# Nanobody mutations against a Thermococcus HEPN domain-containing protein

Target, a HEPN domain-containing protein from Thermococcus: MEVAKYSLWDMLDSLKGAEDRNDPSSGYLYHLALSRALEVYSKFLGVEIPPASKVCHLFGDKGFRKAYMFGEFPDREFVGLFLNALERSKAENLERVITHIFKRMGGFNINGWRLRTKALDSL

Starting nanobody, numbered sequentially along the chain: QVQLVESGGGLVQAGGSLRLSCTASGRTSSVSAMAWFRQAPGKERDRVSAIFTFLDSTWYHDSVKGRFTISRDNAKNTVYLQMNSLKPEDTAVYYCAAGYRIKANTADDYDYWGQGTQVTVSS

Modelled complex:
């Protein structure tokens, strides 16, 4: 669980750097990180990961969800943040998604990561 | 471009208090970290405290924990450093810094700098 949080935090940081530089890879990083956030959070909640091709319909359309036999995602605030991040590919929207799931997943110690990263970089 | 303007430095007796302010202007929406650094004569520039947009996290150097408090007023684009129980060893030029990375740790991680404000603590 902590490794997944570090990975998402690292992806968000890389995306902010790429977005600031206007790097063409920012769109690629954005969607990789958003997809990873959904996977990580779905596993944490113990629910089926919505397939990428259907996620907008499964989150947004009760009739489609029922017809596809997919349960309602147990966090409606996350669904709203995720759908907004799909529509508007800006690092701040991904940050809102990741912030939300980290709070739900017991928080995140930004200072603990910083100390560990510093030690690794020394070698 | 982001411009940083510091204020609030000066001369104060040991045990006293000062409040530093740093107002950011320009393209501030990309700023993910703001920090105070200090540099005493003959020493390297060290980070004193930082505040991050991610999770509204803060960081304090061990030498100032419990005495200094960093805060932010988003409406004014201003970061404050409240310095209490000041000691002669707190004497330094204090610099405001800002960066776009959420993993900002050392001076090299910060992209924008103020001109510095002198803080002198007399015994």
């Amino acid at each position: 669980m902590e490794v997944a949080k570090y990975s998402l935090w690292d992806m968000l940081d890389s995306l902010k750097g790429a977005e600031d530089r206007n790097d063409p890879s920012s769109g690629y990083l954005y969607h990789l990180a958003l997809s990873r956030a959904l996977e990580v959070y779905s596993k944490f909640l113990g629910v089926e990961i919505p397939p990428a091709s259907k996620v907008c319909h499964l989150f947004g359309d009760k009739g489609f969800r029922k017809a596809y036999m997919f349960g309602e995602f147990p966090d409606r605030e996350f669904v709203g943040l995720f759908l907004n991040a799909l529509e508007r590919s800006k690092a701040e929207n991904l940050e809102r998604v990741i912030t939300h799931i980290f709070k739900r997943m017991g928080g995140f110690n930004i200072n603990g990561w910083r100390l560990r990263t510093k030690a690794l970089d020394s070698l | 471009q982001v411009q940083l303007v510091e204020s609030g430095g000066g001369l104060v007796q040991a045990g006293g208090s000062l409040r530093l302010s740093c107002t950011a202007s320009g393209r501030t929406s990309s700023v993910s970290a703001m920090a105070w650094f200090r540099q005493a004569p003959g020493k390297e520039r060290d980070r004193v405290s930082a505040i991050f947009t991610f999770l509204d996290s803060t960081w304090y150097h061990d030498s100032v924990k419990g005495r200094f408090t960093i805060s932010r007023d988003n409406a004014k684009n201003t970061v404050y450093l409240q310095m209490n129980s000041l000691k002669p060893e707190d004497t330094a030029v204090y610099y405001c810094a800002a960066g776009y990375r959420i993993k900002a740790n050392t001076a090299d991680d910060y992209d924008y700098w103020g001109q510095g404000t002198q803080v002198t603590v007399s015994s």

Nothing was measured experimentally; all structures and binding effects were computational predictions.

## 1. L55G, Y100F, T106S

Binder Leu55 lay against target Thr99, Lys103 and Phe108, and binder Tyr100 against target Gly17 and Asp20; Thr106 had no lasting contact. In this variant, predicted recognition of the target was poorer than in the starting nanobody, which remained the working design. No reliable pose emerged. Glycine may have removed useful nonpolar packing, though its effect was not isolated.

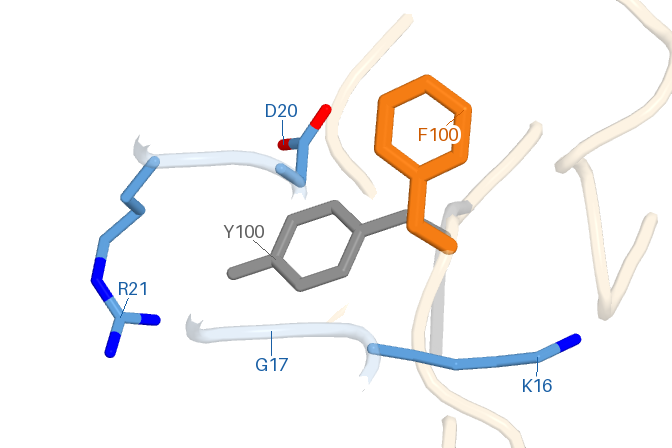
Y100F near target Lys16, Gly17 and Asp20, with the old side chain gray, the new one orange and target residues blue. Here and below, any dashes link polar atoms that lie close in one sampled model; only those that persist from model to model count as bonds in the text.

## 2. W59H, K103Q, N105E

Binder Trp59 touched target Asn111, and Asn105 grazed target Arg114. Binder Lys103 met target Trp9, Asp13 and Trp113 and formed a salt bridge with Asp10. These CDR2 and CDR3 mutations were predicted to weaken binding and were dropped. The complex could not be modelled confidently. Losing a positive charge beside the target's aspartates was one plausible cause.

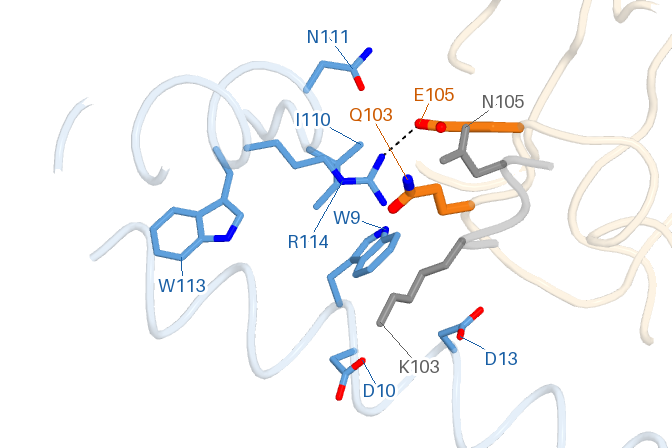
K103Q and N105E near target Trp9, Asp10, Asp13, Trp113 and Arg114.

## 3. F54Y, T58V

Binder Phe54 sat among target Trp9, Leu12, Glu95, Ile98, Phe102 and Phe108, while Thr58 made a backbone hydrogen bond to target Asn111. There was reason to expect weaker binding from this pair, so the working design stood. The new contacts were uncertain, but a tyrosine hydroxyl might have been costly to bury in such nonpolar surroundings.

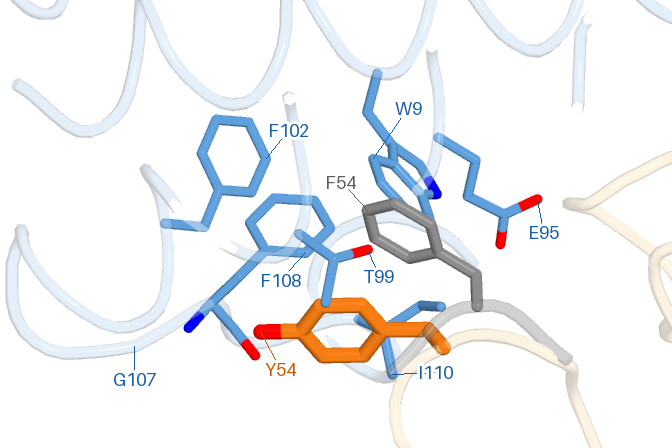
F54Y among target Trp9, Glu95, Phe102 and Phe108.

## 4. F52Y, I102P, N105F

Binder Phe52 touched target Ile110, and Asn105 brushed target Arg114. Binder Ile102 met target Trp9, Leu12, Asp13 and Lys16, with a backbone hydrogen bond to Asp13. Predicted recognition improved in this candidate, which became the working design.

Tyr52 kept the Ile110 contact. Pro102, lacking an amide hydrogen, lost the backbone bond but stayed against target Trp9, Asp13 and Lys16. Phe105 reached target Trp9, Ile110, Trp113 and Arg114. Its ring plausibly covered nonpolar surface that asparagine could not, and proline may have stiffened CDR3, but their contributions were not separated.

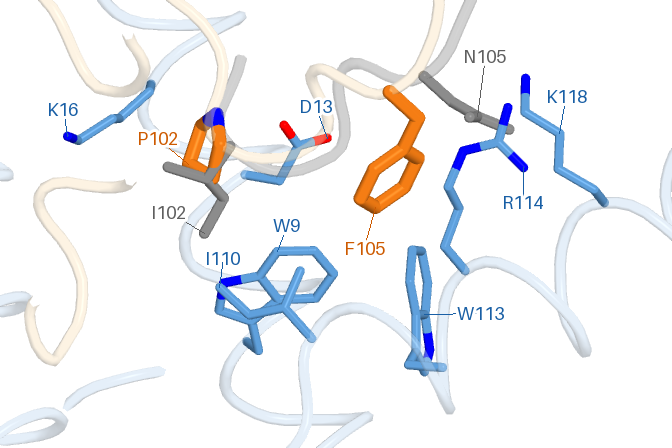
I102P and N105F with target Trp9, Asp13, Ile110, Trp113 and Arg114.

## 5. T53I, T58I

Binder Thr53 and Thr58 only skimmed target Glu95 and Asn111, respectively. These CDR2 mutations strengthened modelled binding and were carried forward.

Neither isoleucine held a steady contact, but the pose shifted. Binder Ser29 gained a hydrogen bond to target Glu92, and Ser32 switched its bond from target Lys16 to Glu95. Binder Phe54 left target Trp9 and Ile98 and met Arg96. The benefit was presumably indirect, perhaps through the shape of the loop.

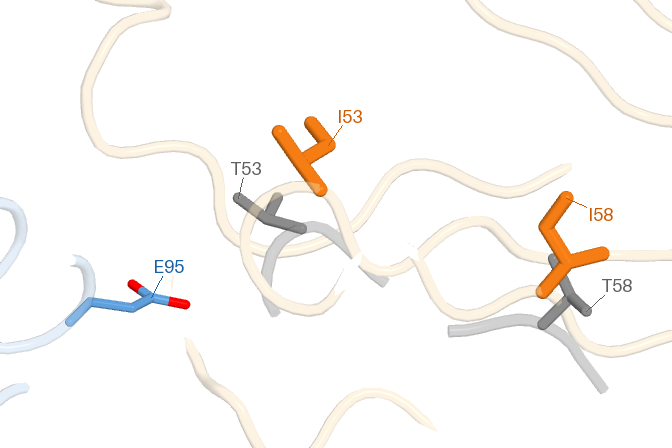
T53I and T58I with target Glu95.

## 6. Y52F, P102I, F105N

This candidate restored three starting residues. Binder Tyr52 had touched target Ile110; Pro102, target Trp9, Leu12, Asp13 and Lys16; and Phe105, target Ile110 and Trp113. Binding was expected to be far weaker, and the reversal was discarded. No dependable pose was found, suggesting that the set introduced in candidate 4 still mattered after the shift.

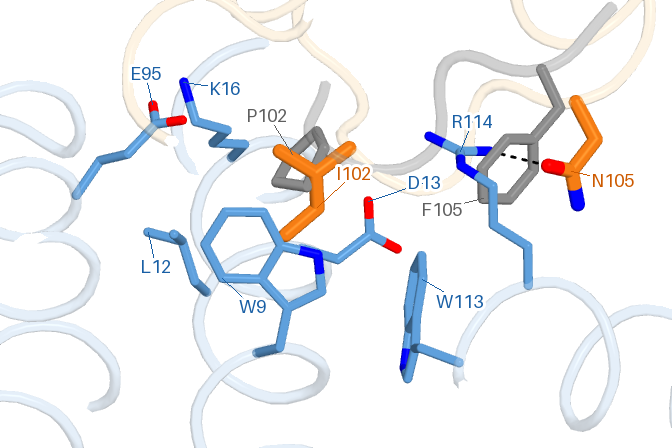
P102I and F105N near target Trp9, Leu12, Asp13 and Trp113.

## 7. S29A, S32D, P102Q

Binder Ser29 and Ser32 hydrogen-bonded to target Glu92 and Glu95, while Pro102 rested on the target helix bearing Trp9 and Asp13. In this variant, computed recognition was far poorer than in the working design, which was retained. Its placement was unresolved. Alanine removed a hydroxyl, and aspartate probably brought a negative charge near Glu95, although the loss of proline could also have contributed.

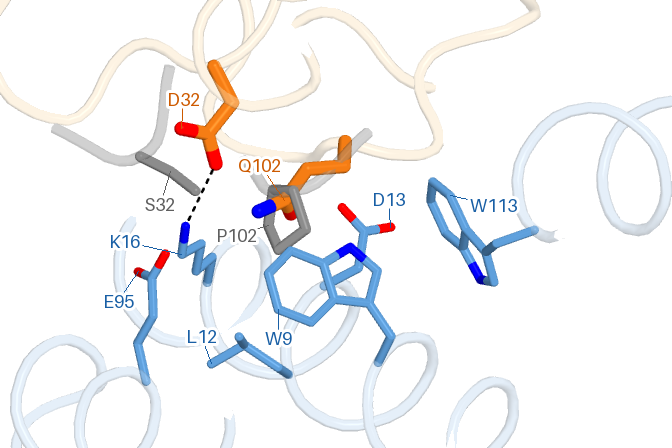
P102Q and S32D with target Trp9, Asp13, Lys16 and Glu95.

## 8. Y52F, R101K, P102T

Binder Tyr52 contacted target Ile110. Binder Arg101 formed a salt bridge with target Asp13 and leaned on Lys16, and Pro102 lay along the same helix. These CDR2 and CDR3 mutations greatly weakened predicted binding and were not kept. No trustworthy contacts could be assigned. Since lysine preserved the charge, the cost may have involved arginine's geometry, proline's rigidity or the tyrosine hydroxyl.

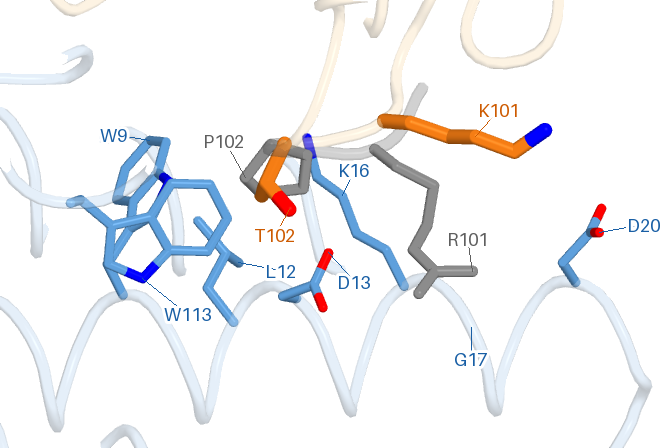
P102T and R101K beside target Trp9, Leu12, Asp13 and Lys16.

## 9. F54Q, Y100F

Binder Phe54 covered target Glu95, Arg96 and Thr99, and Tyr100 made a backbone hydrogen bond to target Lys16. There was reason to expect much weaker binding, and the pair was set aside.

Phe100 kept the backbone bond, whereas Gln54 held Glu95 and Thr99 but lost Arg96. The salt bridge from binder Asp56 to target Lys103 also disappeared. A flexible amide probably covered this helix less well than a ring, though Y100F may have shared the cost.

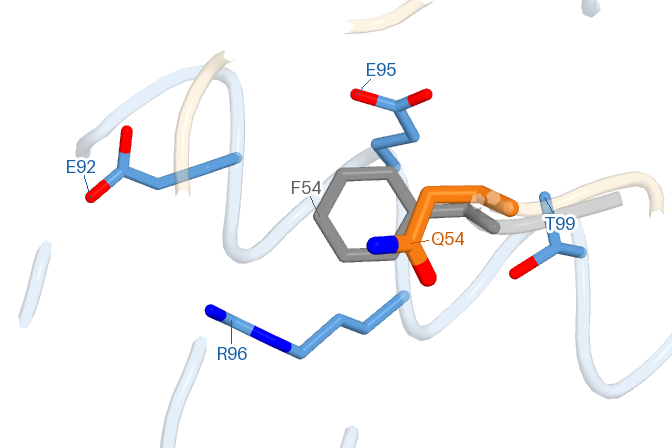
F54Q beside target Glu92, Glu95, Arg96 and Thr99.

## 10. S29K, Y52I

Binder Ser29 hydrogen-bonded to target Glu92, and Tyr52 rested on target Ile110. Predicted recognition was poorer in this variant, leaving the working design unchanged.

Lys29 merely grazed target Arg96 and formed no salt bridge with Glu92. Ile52 reached target Trp9, Phe108 and Ile110, but binder Asp56 lost its bridge to target Lys103. The broader nonpolar packing apparently did not repay the missing polar interactions.

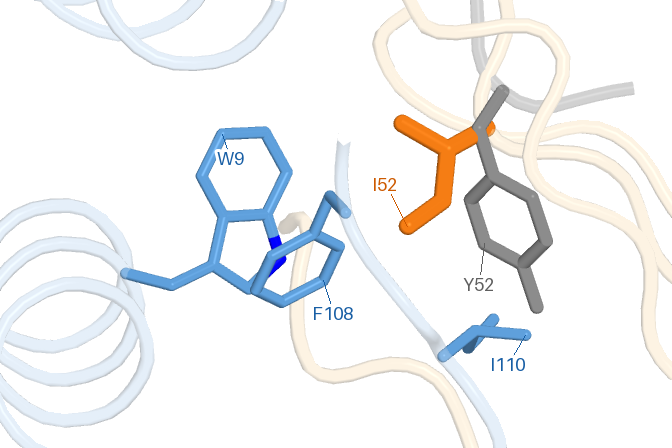
Y52I with target Trp9, Phe108 and Ile110.

## 11. Y100F, P102V

Binder Tyr100 bonded through its backbone to target Lys16, and Pro102 touched target Trp9, Leu12, Asp13 and Lys16. These CDR3 mutations were computed to weaken binding and were rejected.

The pose moved, with Phe100 against target Asp20 and Val102 regaining a backbone bond to target Asp13. Binder Ser32 lost target Glu95, and Phe54 slid from target Arg96 toward Trp9 and Leu12. This resembled the starting arrangement, hinting that the replaced residues had helped hold the newer one.

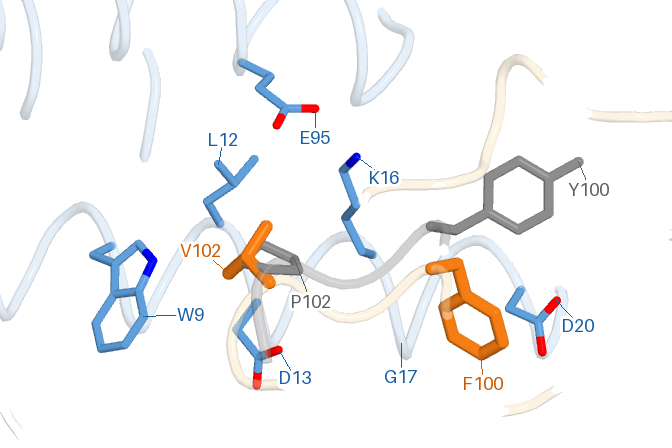
P102V and Y100F near target Trp9, Asp13, Lys16 and Asp20.

## 12. S32G, S57L, R101L

Binder Ser32 hydrogen-bonded to target Glu95, Ser57 brushed target Phe108, and Arg101 paired with target Asp13 while touching Lys16. The mutations were expected to make binding far weaker, and none was adopted. The pose was too uncertain to interpret. Losing both the serine hydroxyl and the arginine charge offered a likely explanation.

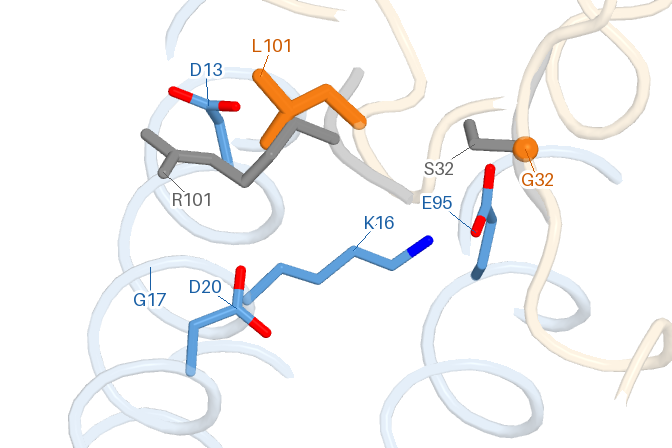
R101L and S32G laid onto the earlier design's pose, with target Asp13, Lys16 and Glu95.

## 13. S29T, L55F

Binder Ser29 bonded to target Glu92, while Leu55 nestled among target Trp9, Thr99, Phe108 and Ile110. Modelled recognition was far poorer in this candidate, and the working design stayed. No convincing complex resulted. Both mutations preserved the general chemistry, so shape was the suspected cause: a rigid ring might have crowded the leucine site, or threonine's methyl might have disturbed CDR1.

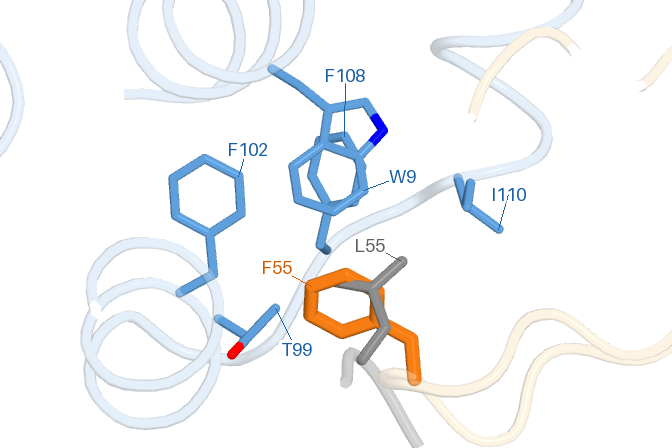
L55F among target Trp9, Thr99, Phe102, Phe108 and Ile110.

## 14. F54E, S57I

Binder Phe54 lay across target Glu95, Arg96 and Thr99, and Ser57 scarcely reached target Phe108. This CDR2 pair sharply weakened predicted binding and was abandoned. The nanobody could not be placed reliably. Glutamate removed the aromatic surface and may have been repelled by target Glu95, despite the neighbouring arginine.

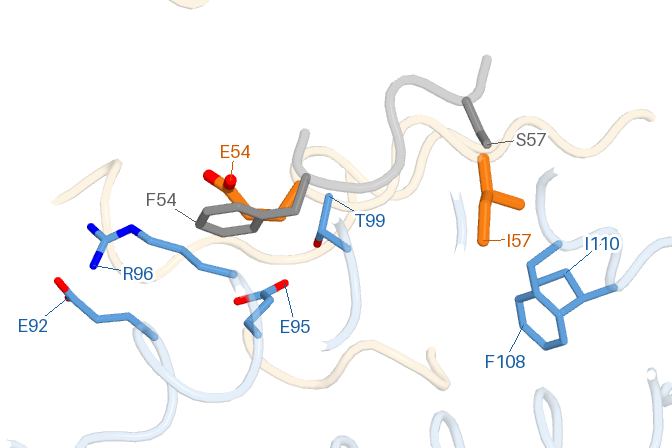
F54E and S57I with target Glu95, Arg96, Thr99, Phe108 and Ile110.

## 15. Y100K, R101M

Binder Tyr100 made a backbone bond to target Lys16, and Arg101 touched that lysine while bridging to target Asp13. There was reason to expect weaker binding, so neither mutation was retained.

Lys100 preserved the backbone bond and added a salt bridge to target Asp20. Met101 still touched Lys16 but could not pair with Asp13. The new bridge seemed an inadequate replacement for the old one, the tyrosine ring, or both.

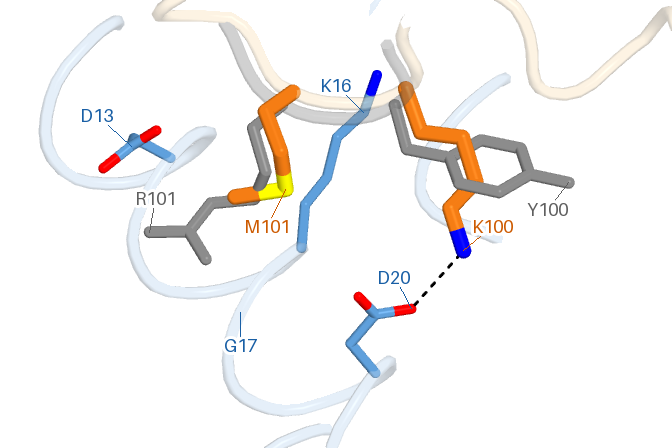
R101M and Y100K beside target Asp13, Lys16 and Asp20.

## 16. F54W, S57I

Binder Phe54 contacted target Glu95, Arg96 and Thr99, with Ser57 at the edge of target Phe108. In this variant, predicted recognition was greatly improved, and it became the working design.

Trp54 kept those contacts and added a backbone hydrogen bond to target Lys103, while Ile57 settled against target Phe108 and Ile110. In CDR1, Arg27 gained a salt bridge to target Glu92, and Ser29 and Ser30 gained backbone bonds to target Arg96 and Lys16. Candidate 14 also carried S57I, so tryptophan was clearly favored over glutamate at position 54, probably because its broad ring suited the helix surface. The share due to isoleucine remained unknown.

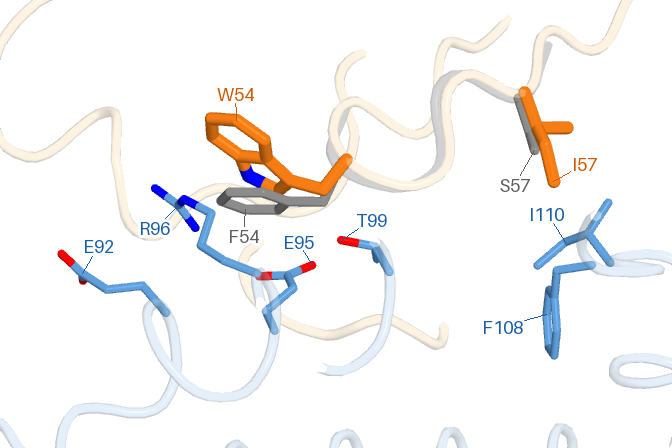
F54W and S57I with target Glu95, Arg96, Thr99, Phe108 and Ile110.

## 17. I57W, G99A

Binder Ile57 rested on target Phe108 and Ile110, whereas binder Gly99 had no persistent contact. These CDR2 and CDR3 mutations were predicted to strengthen binding, and both entered the working design.

Trp57 spread over target Asn109, Ile110 and Asn111, while Ala99 made no steady contact. Binder Tyr52, Leu55 and Pro102 gained packing against target Trp9, Ile110 and Trp113, respectively, although binder Lys103 lost a salt bridge to target Asp121. The larger ring may have seated CDR2 more snugly, and alanine may have steadied CDR3.

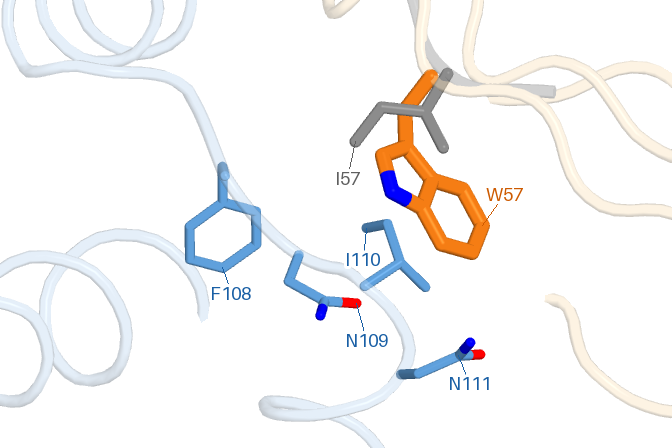
I57W beside target Phe108, Asn109, Ile110 and Asn111.

## 18. S29T, S32A

Binder Ser29 hydrogen-bonded to target Glu92 and, through its backbone, Arg96; Ser32 bonded to target Lys16 and Glu95. Binding was expected to be much weaker with this pair, which was discarded.

Thr29 kept the Glu92 bond but lost the one to Arg96, and Ala32 only brushed its former partners. The lost hydrogen bonds probably explained the decline, since Ser32 had linked two stretches of target helix, but neither mutation was tested alone.

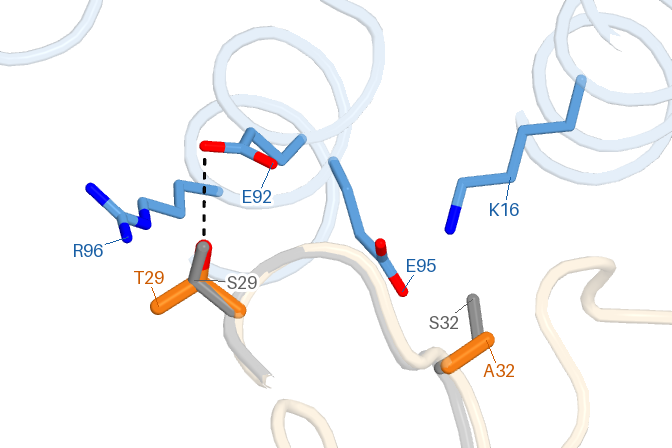
S29T and S32A with target Lys16, Glu92, Glu95 and Arg96.

## The resulting design

Candidate 17 was the best overall, with a confidently modelled interface and far better predicted binding than the start. It carried F52Y, T53I, F54W, S57W, T58I, G99A, I102P and N105F.

Final sequence: QVQLVESGGGLVQAGGSLRLSCTASGRTSSVSAMAWFRQAPGKERDRVSAIYIWLDWIWYHDSVKGRFTISRDNAKNTVYLQMNSLKPEDTAVYYCAAAYRPKAFTADDYDYWGQGTQVTVSS

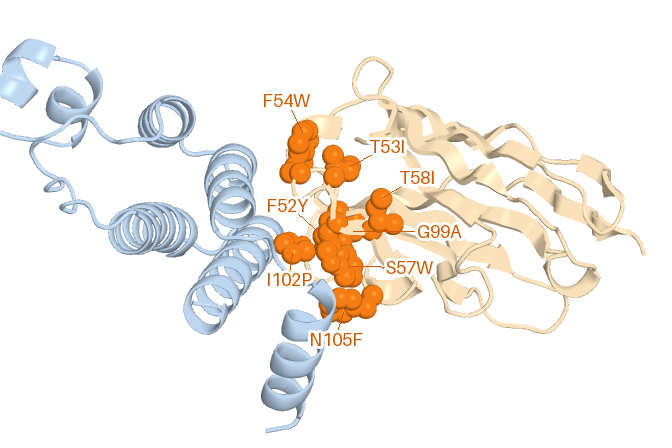
The whole final complex, with the target pale blue, the binder pale orange and side chains that differ from the start as orange spheres.

## What this target wants from a binder

The predictions favored aromatic and nonpolar coverage around target Trp9, Phe108, Ile110 and Trp113, supplied by binder Tyr52, Leu55, Trp57, Pro102 and Phe105. They also favored a large ring at binder position 54, lying over target Glu95, Arg96 and Thr99. Binder Ile53, Ile58 and Ala99 accompanied gains without steady contacts of their own.

Around that core, the preferred design kept specific polar partners: small hydroxyl side chains at binder 29 and 32 for target Glu92, Glu95 and Lys16, Arg101 for target Asp13, Asp56 for target Lys103, and Tyr100 beside target Lys16, Glu19 and Asp20.

The predictions argued against replacing those serines, Tyr100, Arg101 or Pro102, putting glutamine or glutamate at binder 54, or changing Leu55 to glycine or phenylalanine. Because mutations came in groups, these preferences were better supported for combinations than for single residues.